Client: The target is a bacterial DUF2442 domain-containing protein.

Target sequence: MVKVISVLPKDNYQLFVKLSNGKEGYFDISPYLEKGIFQELKDKNYFTQVKLVFGGIAWPHSQDFSGDTIEYEMQESQIA

Starting antibody Fv: VH: QVQLQESGPGLVKPSQTLSLTCSFSGFSLSGPFARVGWIRQPSGKGLEWLAYIFDDGDTAYNPSLKSRLTISKDTSKNQVSLKITSVTAADTAVYFCARIKGTQFAYWGQGTLVTVSS VL: DIQMTQSTSSLSASVGDRVTITCRASQRIDNRLAWYQQKPGKAVKLLIYYASVLKSGVPSRFSGSGSGTDYTLTISSLQQEDFATYFCQQHNKKTTTFGQGTKLEIK

A model of the two together, with the target as the first chain:
Amino acid sequence: MVKVISVLPKDNYQLFVKLSNGKEGYFDISPYLEKGIFQELKDKNYFTQVKLVFGGIAWPHSQDFSGDTIEYEMQESQIA
Amino acid sequence: QVQLQESGPGLVKPSQTLSLTCSFSGFSLSGPFARVGWIRQPSGKGLEWLAYIFDDGDTAYNPSLKSRLTISKDTSKNQVSLKITSVTAADTAVYFCARIKGTQFAYWGQGTLVTVSS
Amino acid sequence: DIQMTQSTSSLSASVGDRVTITCRASQRIDNRLAWYQQKPGKAVKLLIYYASVLKSGVPSRFSGSGSGTDYTLTISSLQQEDFATYFCQQHNKKTTTFGQGTKLEIK
């Protein structure tokens, strides 16, 4: 099971993430901002409240992503 | 690991419907946030985005072509299909499918040539 | 819709040269810009996304820069394998458009 070990909110509804398997890169929420419970993330103050939860990430009103989902969807970047 | 392959008719007559299929491995349409899109390239010209489809079945289409396009998926076969109705010579192109991650086309197929000719 | 313009359609350079390819958007795109490399007979490759972030596995001689409407791809020391056509791409909300492409020819 892949775990998220760091999450940093960025501009334009991007999250910079680091995973337990050494991968890092950007997870872009913007394609989903019109879909159900994710619409609340359009509020920038709320978007920045993301936390690490049980190896994934979550927001206070139960929007969540598992570490495996994040690894599946993130665009991997060069490791700096 | 991620691989996509386009399949199409090669030759289509004007006014007919062009049907394309994208088969892929190394990822699944039943995976959350999975998205696959179609892009085309007429000979010697640039790239033109056509459509994409989400894991939940939602679609997006190029507005200039929307009335002629239908994208669909078959999750059990790990396939995505594109139909273009009422084709003309202007639809002659190499057609690509690609896996979308975030807002980028992260992995592309090699393309399949479709020629619209009498 | 947002138009992407690559003002140079073809560019010639020698191995070892520094090469810059430009892309202009018809309106601000908030760094939602990617660069792709296309070679005949090969799958298109994503090089750079979010204007300046290098995709994993792409050689470090490639870099991206720019903001607002003006973006560049730079190859710091051109290699023979870099002969290709380069496209920029923007994705604003649901729709996406590509530049016309810049063909890089190695002398």

Where does the antibody sit?

Consultant: VH covers a largely helical patch around P31, Y32, K35, Y72 and E73. VL meets N12, Y26, D28 and the loop from Q75 to Q78. All structures and binding effects here are computed predictions, with no experiment behind them. Antibody residues carry a VH or VL label and target residues have none; numbering runs sequentially along each chain.

Client: What about G to I at VH position 31, with T to P at VL position 95?

Consultant: The CDR-H1 glycine grazes Y72, and the CDR-L3 threonine has no lasting target contact. The pair is predicted to boost binding and becomes the working design. VH I31 rests against Y72 while VL P95 stays clear. Better coverage of the ring may help, but neither substitution is tested alone.

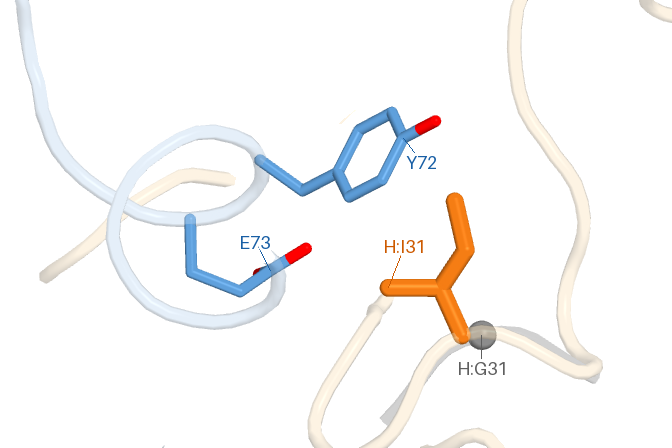
G to I at VH position 31 beside Y72 and E73, with the old side chain gray, the new orange and target residues blue. These views use one predicted model apiece and draw its polar contacts as dashes; the text counts only contacts that most of the models share.

Client: And G to I at VH position 102?

Consultant: This CDR-H3 glycine lightly brushes D28, P31 and E73. Computed binding goes down, so glycine stays. Isoleucine presses against those residues and target F27, but the hydrogen bond from VH Q104 to Q75 and some VL packing on Y26 disappear. The bulk may displace its neighbors.

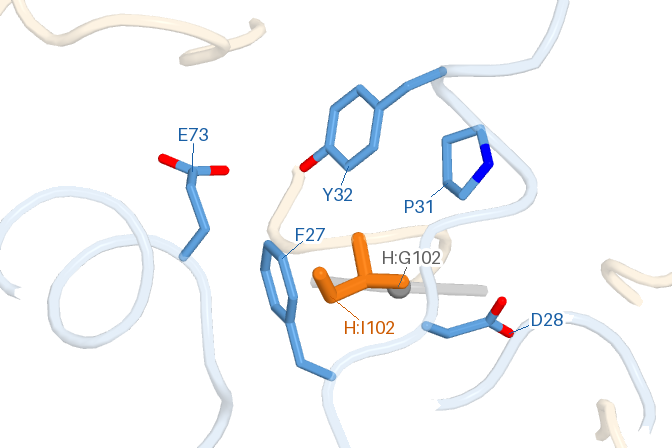
G to I at VH position 102, among target F27, D28, P31 and E73.

Client: What does K to S at VH position 101 do?

Consultant: The CDR-H3 lysine lies along E73 and Q75 and hydrogen-bonds to the Y72 backbone. The mutant is inferior by the score. Serine keeps the Y72 and E73 contacts but loses Q75, suggesting that reach matters even though neighbors gain contacts with E73.

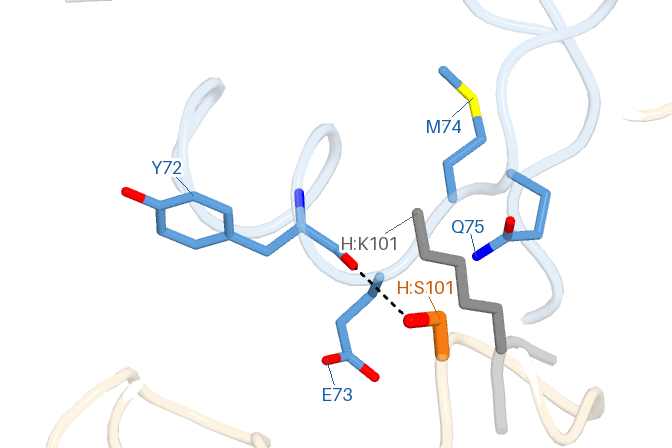
K to S at VH position 101, near Y72, E73 and Q75.

Client: How about I to R at VH position 31?

Consultant: The isoleucine leans on Y72. Arginine is expected to enhance affinity and joins the working design. It also covers Y72, which gains contacts with VH F27, VH S28 and VH R99. The loop probably settles better around the tyrosine; the new charge forms no salt bridge.

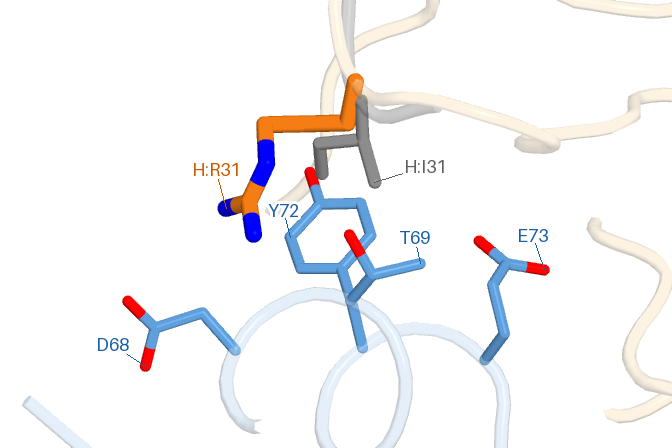
I to R at VH position 31, with D68, T69, Y72 and E73.

Client: Suppose F to T at VH position 54 comes with D to N at VL position 30?

Consultant: The CDR-H2 phenylalanine sits against P31, Y32 and K35; the CDR-L1 aspartate skims N12. Computed binding goes down sharply. Neither replacement holds a target contact. Lost aromatic packing is a plausible cause, though the two effects cannot be separated.

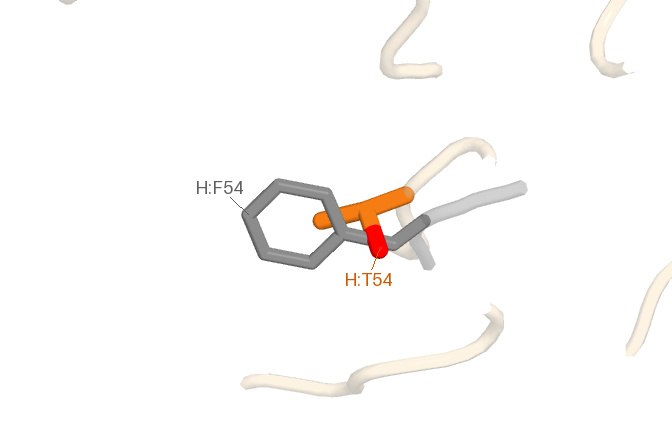
F to T at VH position 54, with the old binder overlaid on the new pose and no target residue close enough to draw.

Client: What happens with F to H at VH position 33?

Consultant: This CDR-H1 ring nestles among Y32, K35, F38, F65 and T69. Predicted binding is about unchanged, and phenylalanine stays. Histidine retains only Y32 and F65, which may be the partners that matter most.

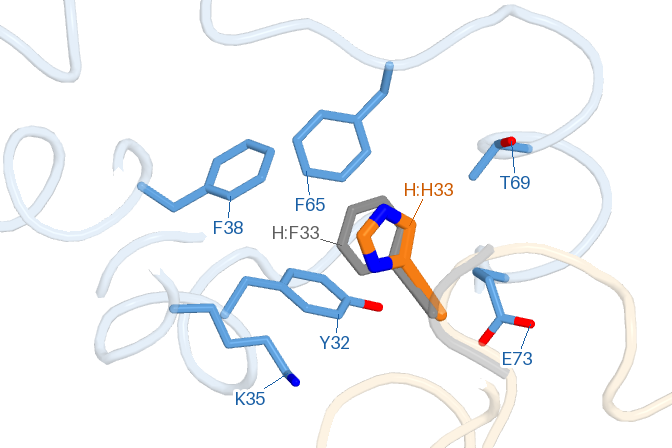
F to H at VH position 33, among Y32, K35, F38 and F65.

Client: And F to Y at VH position 33, replacing that same nestled ring?

Consultant: The mutant is roughly level by the score and is not adopted. Tyrosine keeps every partner except F38, so the pocket seems to accept different aromatic rings.

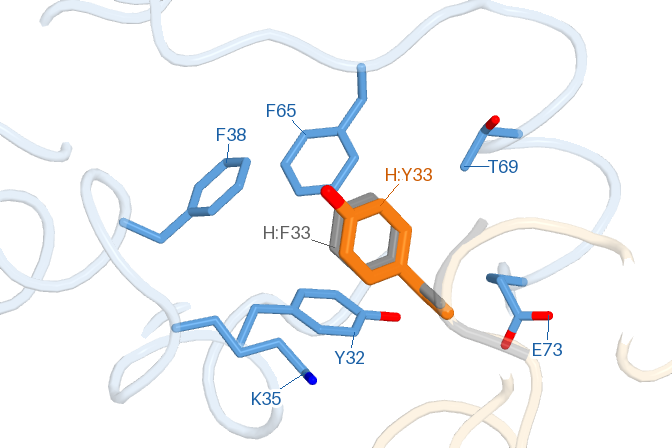
F to Y at VH position 33, among Y32, F38, F65 and T69.

Client: What about D to Q at VH position 56?

Consultant: The CDR-H2 aspartate forms a salt bridge with K35. The substitution is expected to reduce affinity greatly. Glutamine finds no stable partner, the antibody shifts on the target, and VH F33 loses K35 too. The negative charge likely anchors this loop.

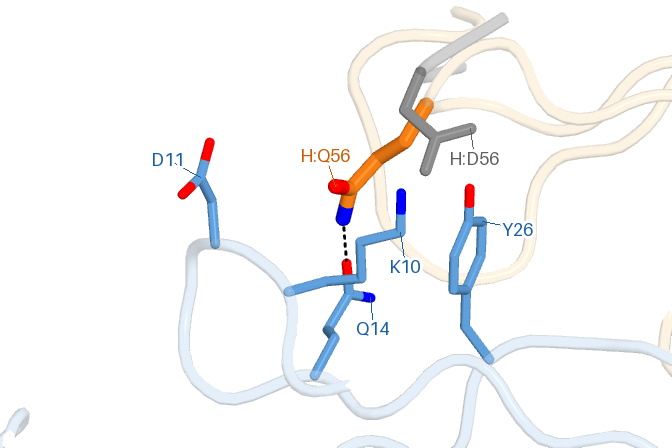
D to Q at VH position 56, with the old binder overlaid on the new pose and K10, D11, Q14 and Y26 drawn.

Client: How does F to V at VH position 27 fare?

Consultant: This CDR-H1 phenylalanine touches Y72. Computed binding hardly moves, and the working design stands. Valine no longer reaches the target, so this contact appears dispensable, perhaps because other residues still surround Y72.

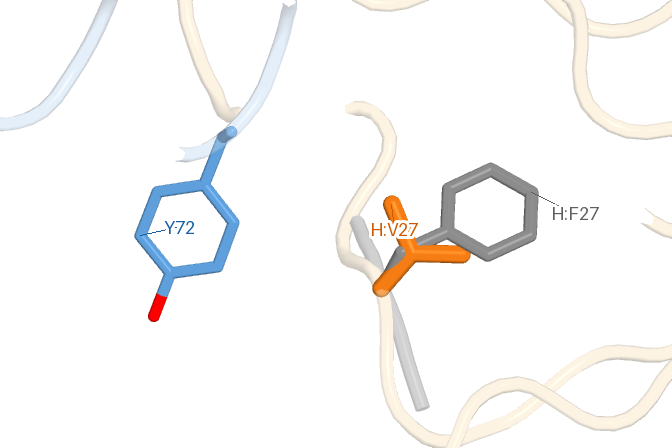
F to V at VH position 27, with Y72.

Client: What of D to S at VH position 58, plus A to L at VH position 106?

Consultant: The CDR-H2 aspartate also pairs with the charge of K35, while the CDR-H3 alanine just reaches Q75. This mutant is far inferior by the score. Serine offers K35 only a hydrogen bond, leucine remains marginal at Q75, and VH K101 loses M74 and Q75. Lost charge, crowding or both could be responsible.

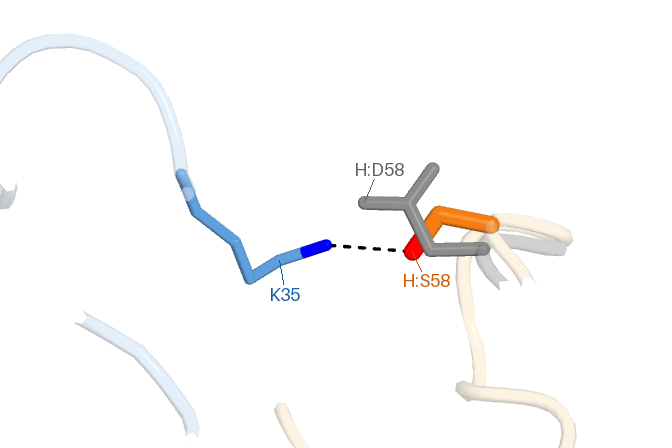
D to S at VH position 58, beside K35.

Client: And G to L at VH position 102?

Consultant: The glycine has only glancing contact with D28, P31 and E73. Expected affinity is about the same, so glycine remains. Leucine meets target F27, Y32, E73 and M74, but hydrogen bonds to D28 and S30 vanish elsewhere, possibly cancelling the gain. It may fit more easily than isoleucine because it branches farther from the backbone.

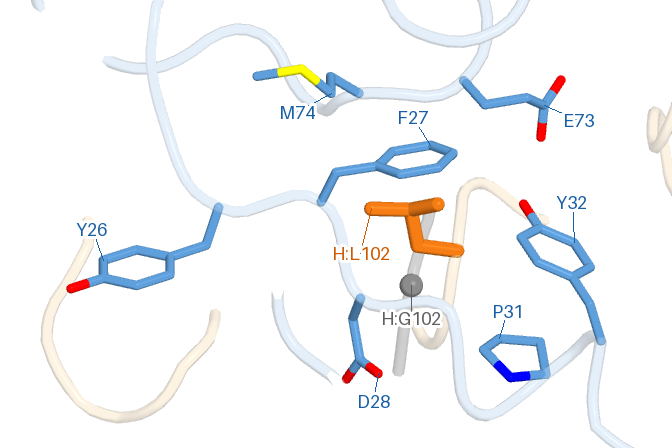
G to L at VH position 102, among target F27, Y32, E73 and M74.

Client: What does R to H at VH position 99 do?

Consultant: The CDR-H3 arginine lies against Y72, hydrogen-bonds to its backbone and forms a salt bridge with E73. The score shows little difference, and arginine is kept. Histidine still touches and hydrogen-bonds to Y72, while VH R35 takes up a salt bridge with E73, which may compensate.

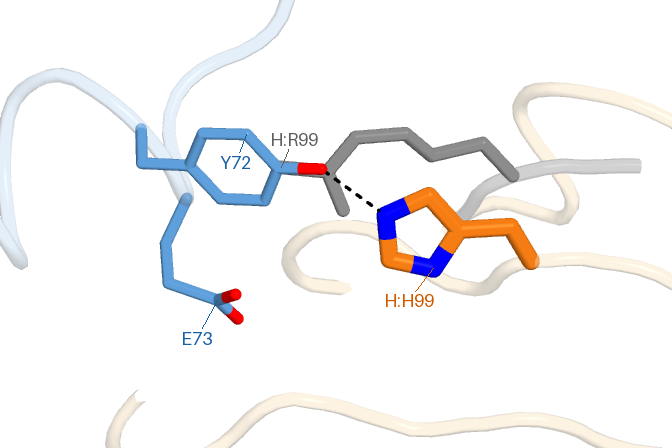
R to H at VH position 99, beside Y72 and E73.

Client: How about V to N at VL position 53?

Consultant: This CDR-L2 valine rests on Y26. Predicted binding stays much the same, with no update to the working design. Asparagine only brushes Y26 and S77, suggesting that close packing here adds little.

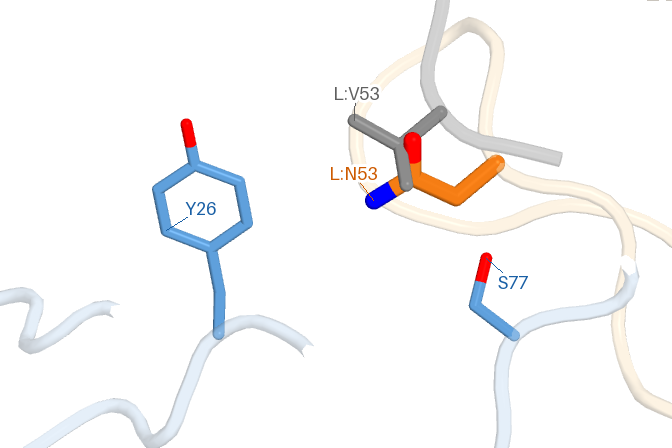
V to N at VL position 53, near Y26 and S77.

Client: What if K to S at VH position 101 accompanies D to P at VL position 30?

Consultant: The lysine now lies along E73 and Q75 and bonds to the M74 backbone; the aspartate grazes N12. The pair is predicted to diminish binding strongly. Serine contacts Y72, E73 and Q75, and proline still grazes N12, but VH R99 loses its salt bridge. Serine alone is unfavorable in the earlier background, so it probably contributes; proline's share is uncertain.

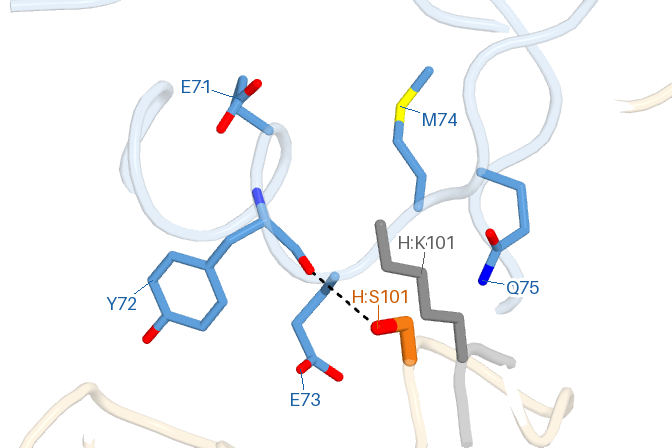
K to S at VH position 101, with Y72, E73, M74 and Q75.

Client: And F to N at VH position 33?

Consultant: The phenylalanine fills the space among Y32, K35, F38, F65 and T69. Computed binding goes down. Asparagine holds only Y32. Since histidine and tyrosine are tolerated, a ring that reaches F65 seems to be the useful feature.

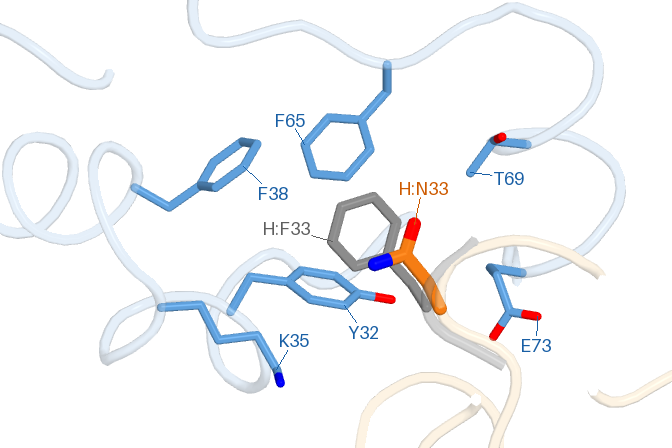
F to N at VH position 33, among Y32, F38, F65 and T69.

Client: What about R to H at VH position 31, with F to T at VH position 54?

Consultant: Arginine covers Y72, and phenylalanine covers P31, Y32 and K35. By the score, the mutant is markedly inferior. Histidine keeps Y72, but threonine scarcely reaches K35. Both mutants carrying VH T54 fall steeply, which points to the missing ring without isolating it.

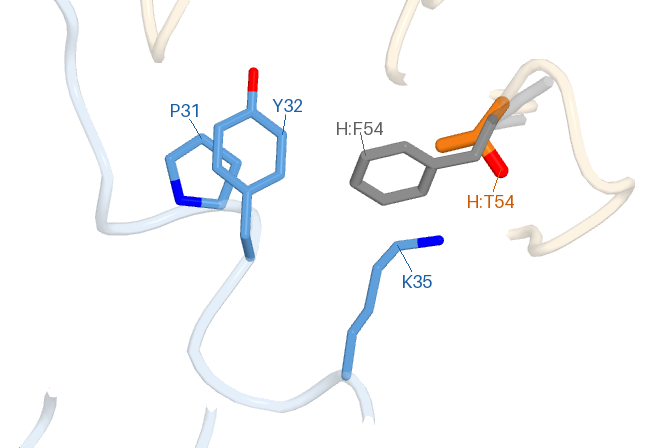
F to T at VH position 54, near P31, Y32 and K35.

Client: What happens with D to G at VH position 55?

Consultant: This CDR-H2 aspartate has no persistent target contact. The substitution is expected to enhance affinity and enters the working design. Glycine makes no contact either; elsewhere, VH F33 gains E73 while some packing on Y72 and Q75 is lost. The contacts do not explain the result, though glycine might ease the loop's turn.

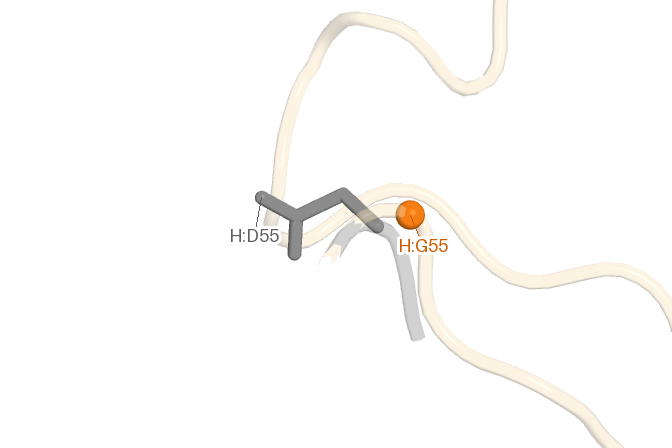
D to G at VH position 55, with no target residue close enough to draw.

Client: And Q to S at VH position 104?

Consultant: The CDR-H3 glutamine hydrogen-bonds to Q75. Serine is predicted to diminish binding, so glutamine stays. The new side chain only skims Q75 and is probably too short to keep that bond.

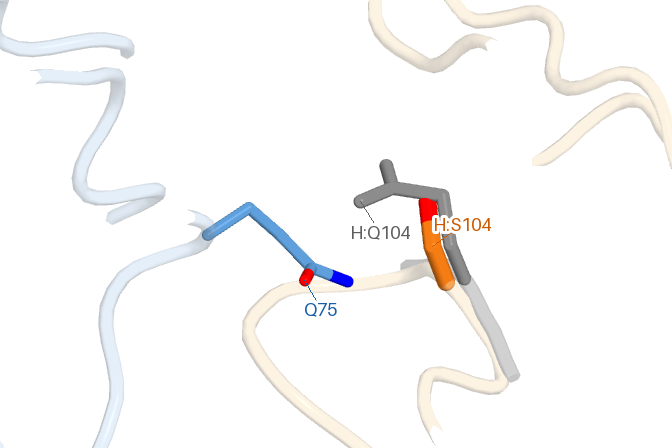
Q to S at VH position 104, beside Q75.

Client: Which design comes out best overall?

Consultant: The one carrying VH R31, VH G55 and VL P95. It is far superior to the start by the score, and its interface is predicted with confidence.

Final sequence: VH: QVQLQESGPGLVKPSQTLSLTCSFSGFSLSRPFARVGWIRQPSGKGLEWLAYIFGDGDTAYNPSLKSRLTISKDTSKNQVSLKITSVTAADTAVYFCARIKGTQFAYWGQGTLVTVSS VL: DIQMTQSTSSLSASVGDRVTITCRASQRIDNRLAWYQQKPGKAVKLLIYYASVLKSGVPSRFSGSGSGTDYTLTISSLQQEDFATYFCQQHNKKPTTFGQGTKLEIK

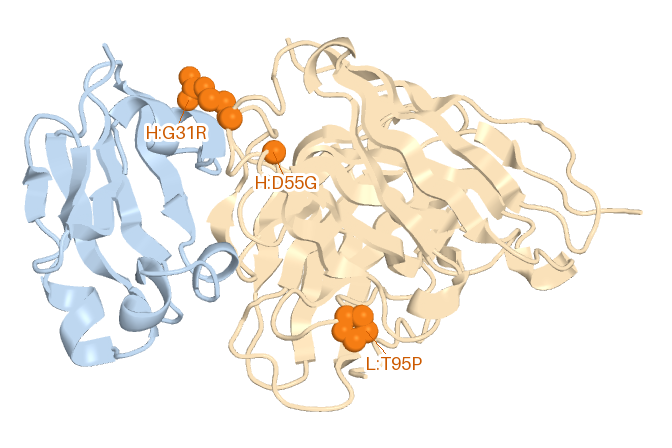
The whole final complex, with the target pale blue, the binder pale orange and side chains that differ from the start as orange spheres.

Client: So what does this target want from a binder?

Consultant: The predictions favor acidic side chains at VH 56 and probably VH 58 to hold K35, with aromatic rings nearby: one at VH 33 reaching Y32 and F65, and probably one at VH 54 covering P31, Y32 and K35. They favor arginine at VH 31 against Y72, and long polar side chains, VH K101 and VH Q104, along E73 to Q75. Glycine is preferred over aspartate at VH 55. VL supplies aromatic packing on Y26 and backbone hydrogen bonds to E76 and Q78, though no mutant tests these directly.

VH 27, VH 99 and VL 53 tolerate the replacements tried, without predicted gain. The predictions argue against removing charge beside K35, swapping the rings around Y32 for small polar groups, shortening the side chains near Q75, or placing isoleucine at VH 102, where added contacts come with losses elsewhere.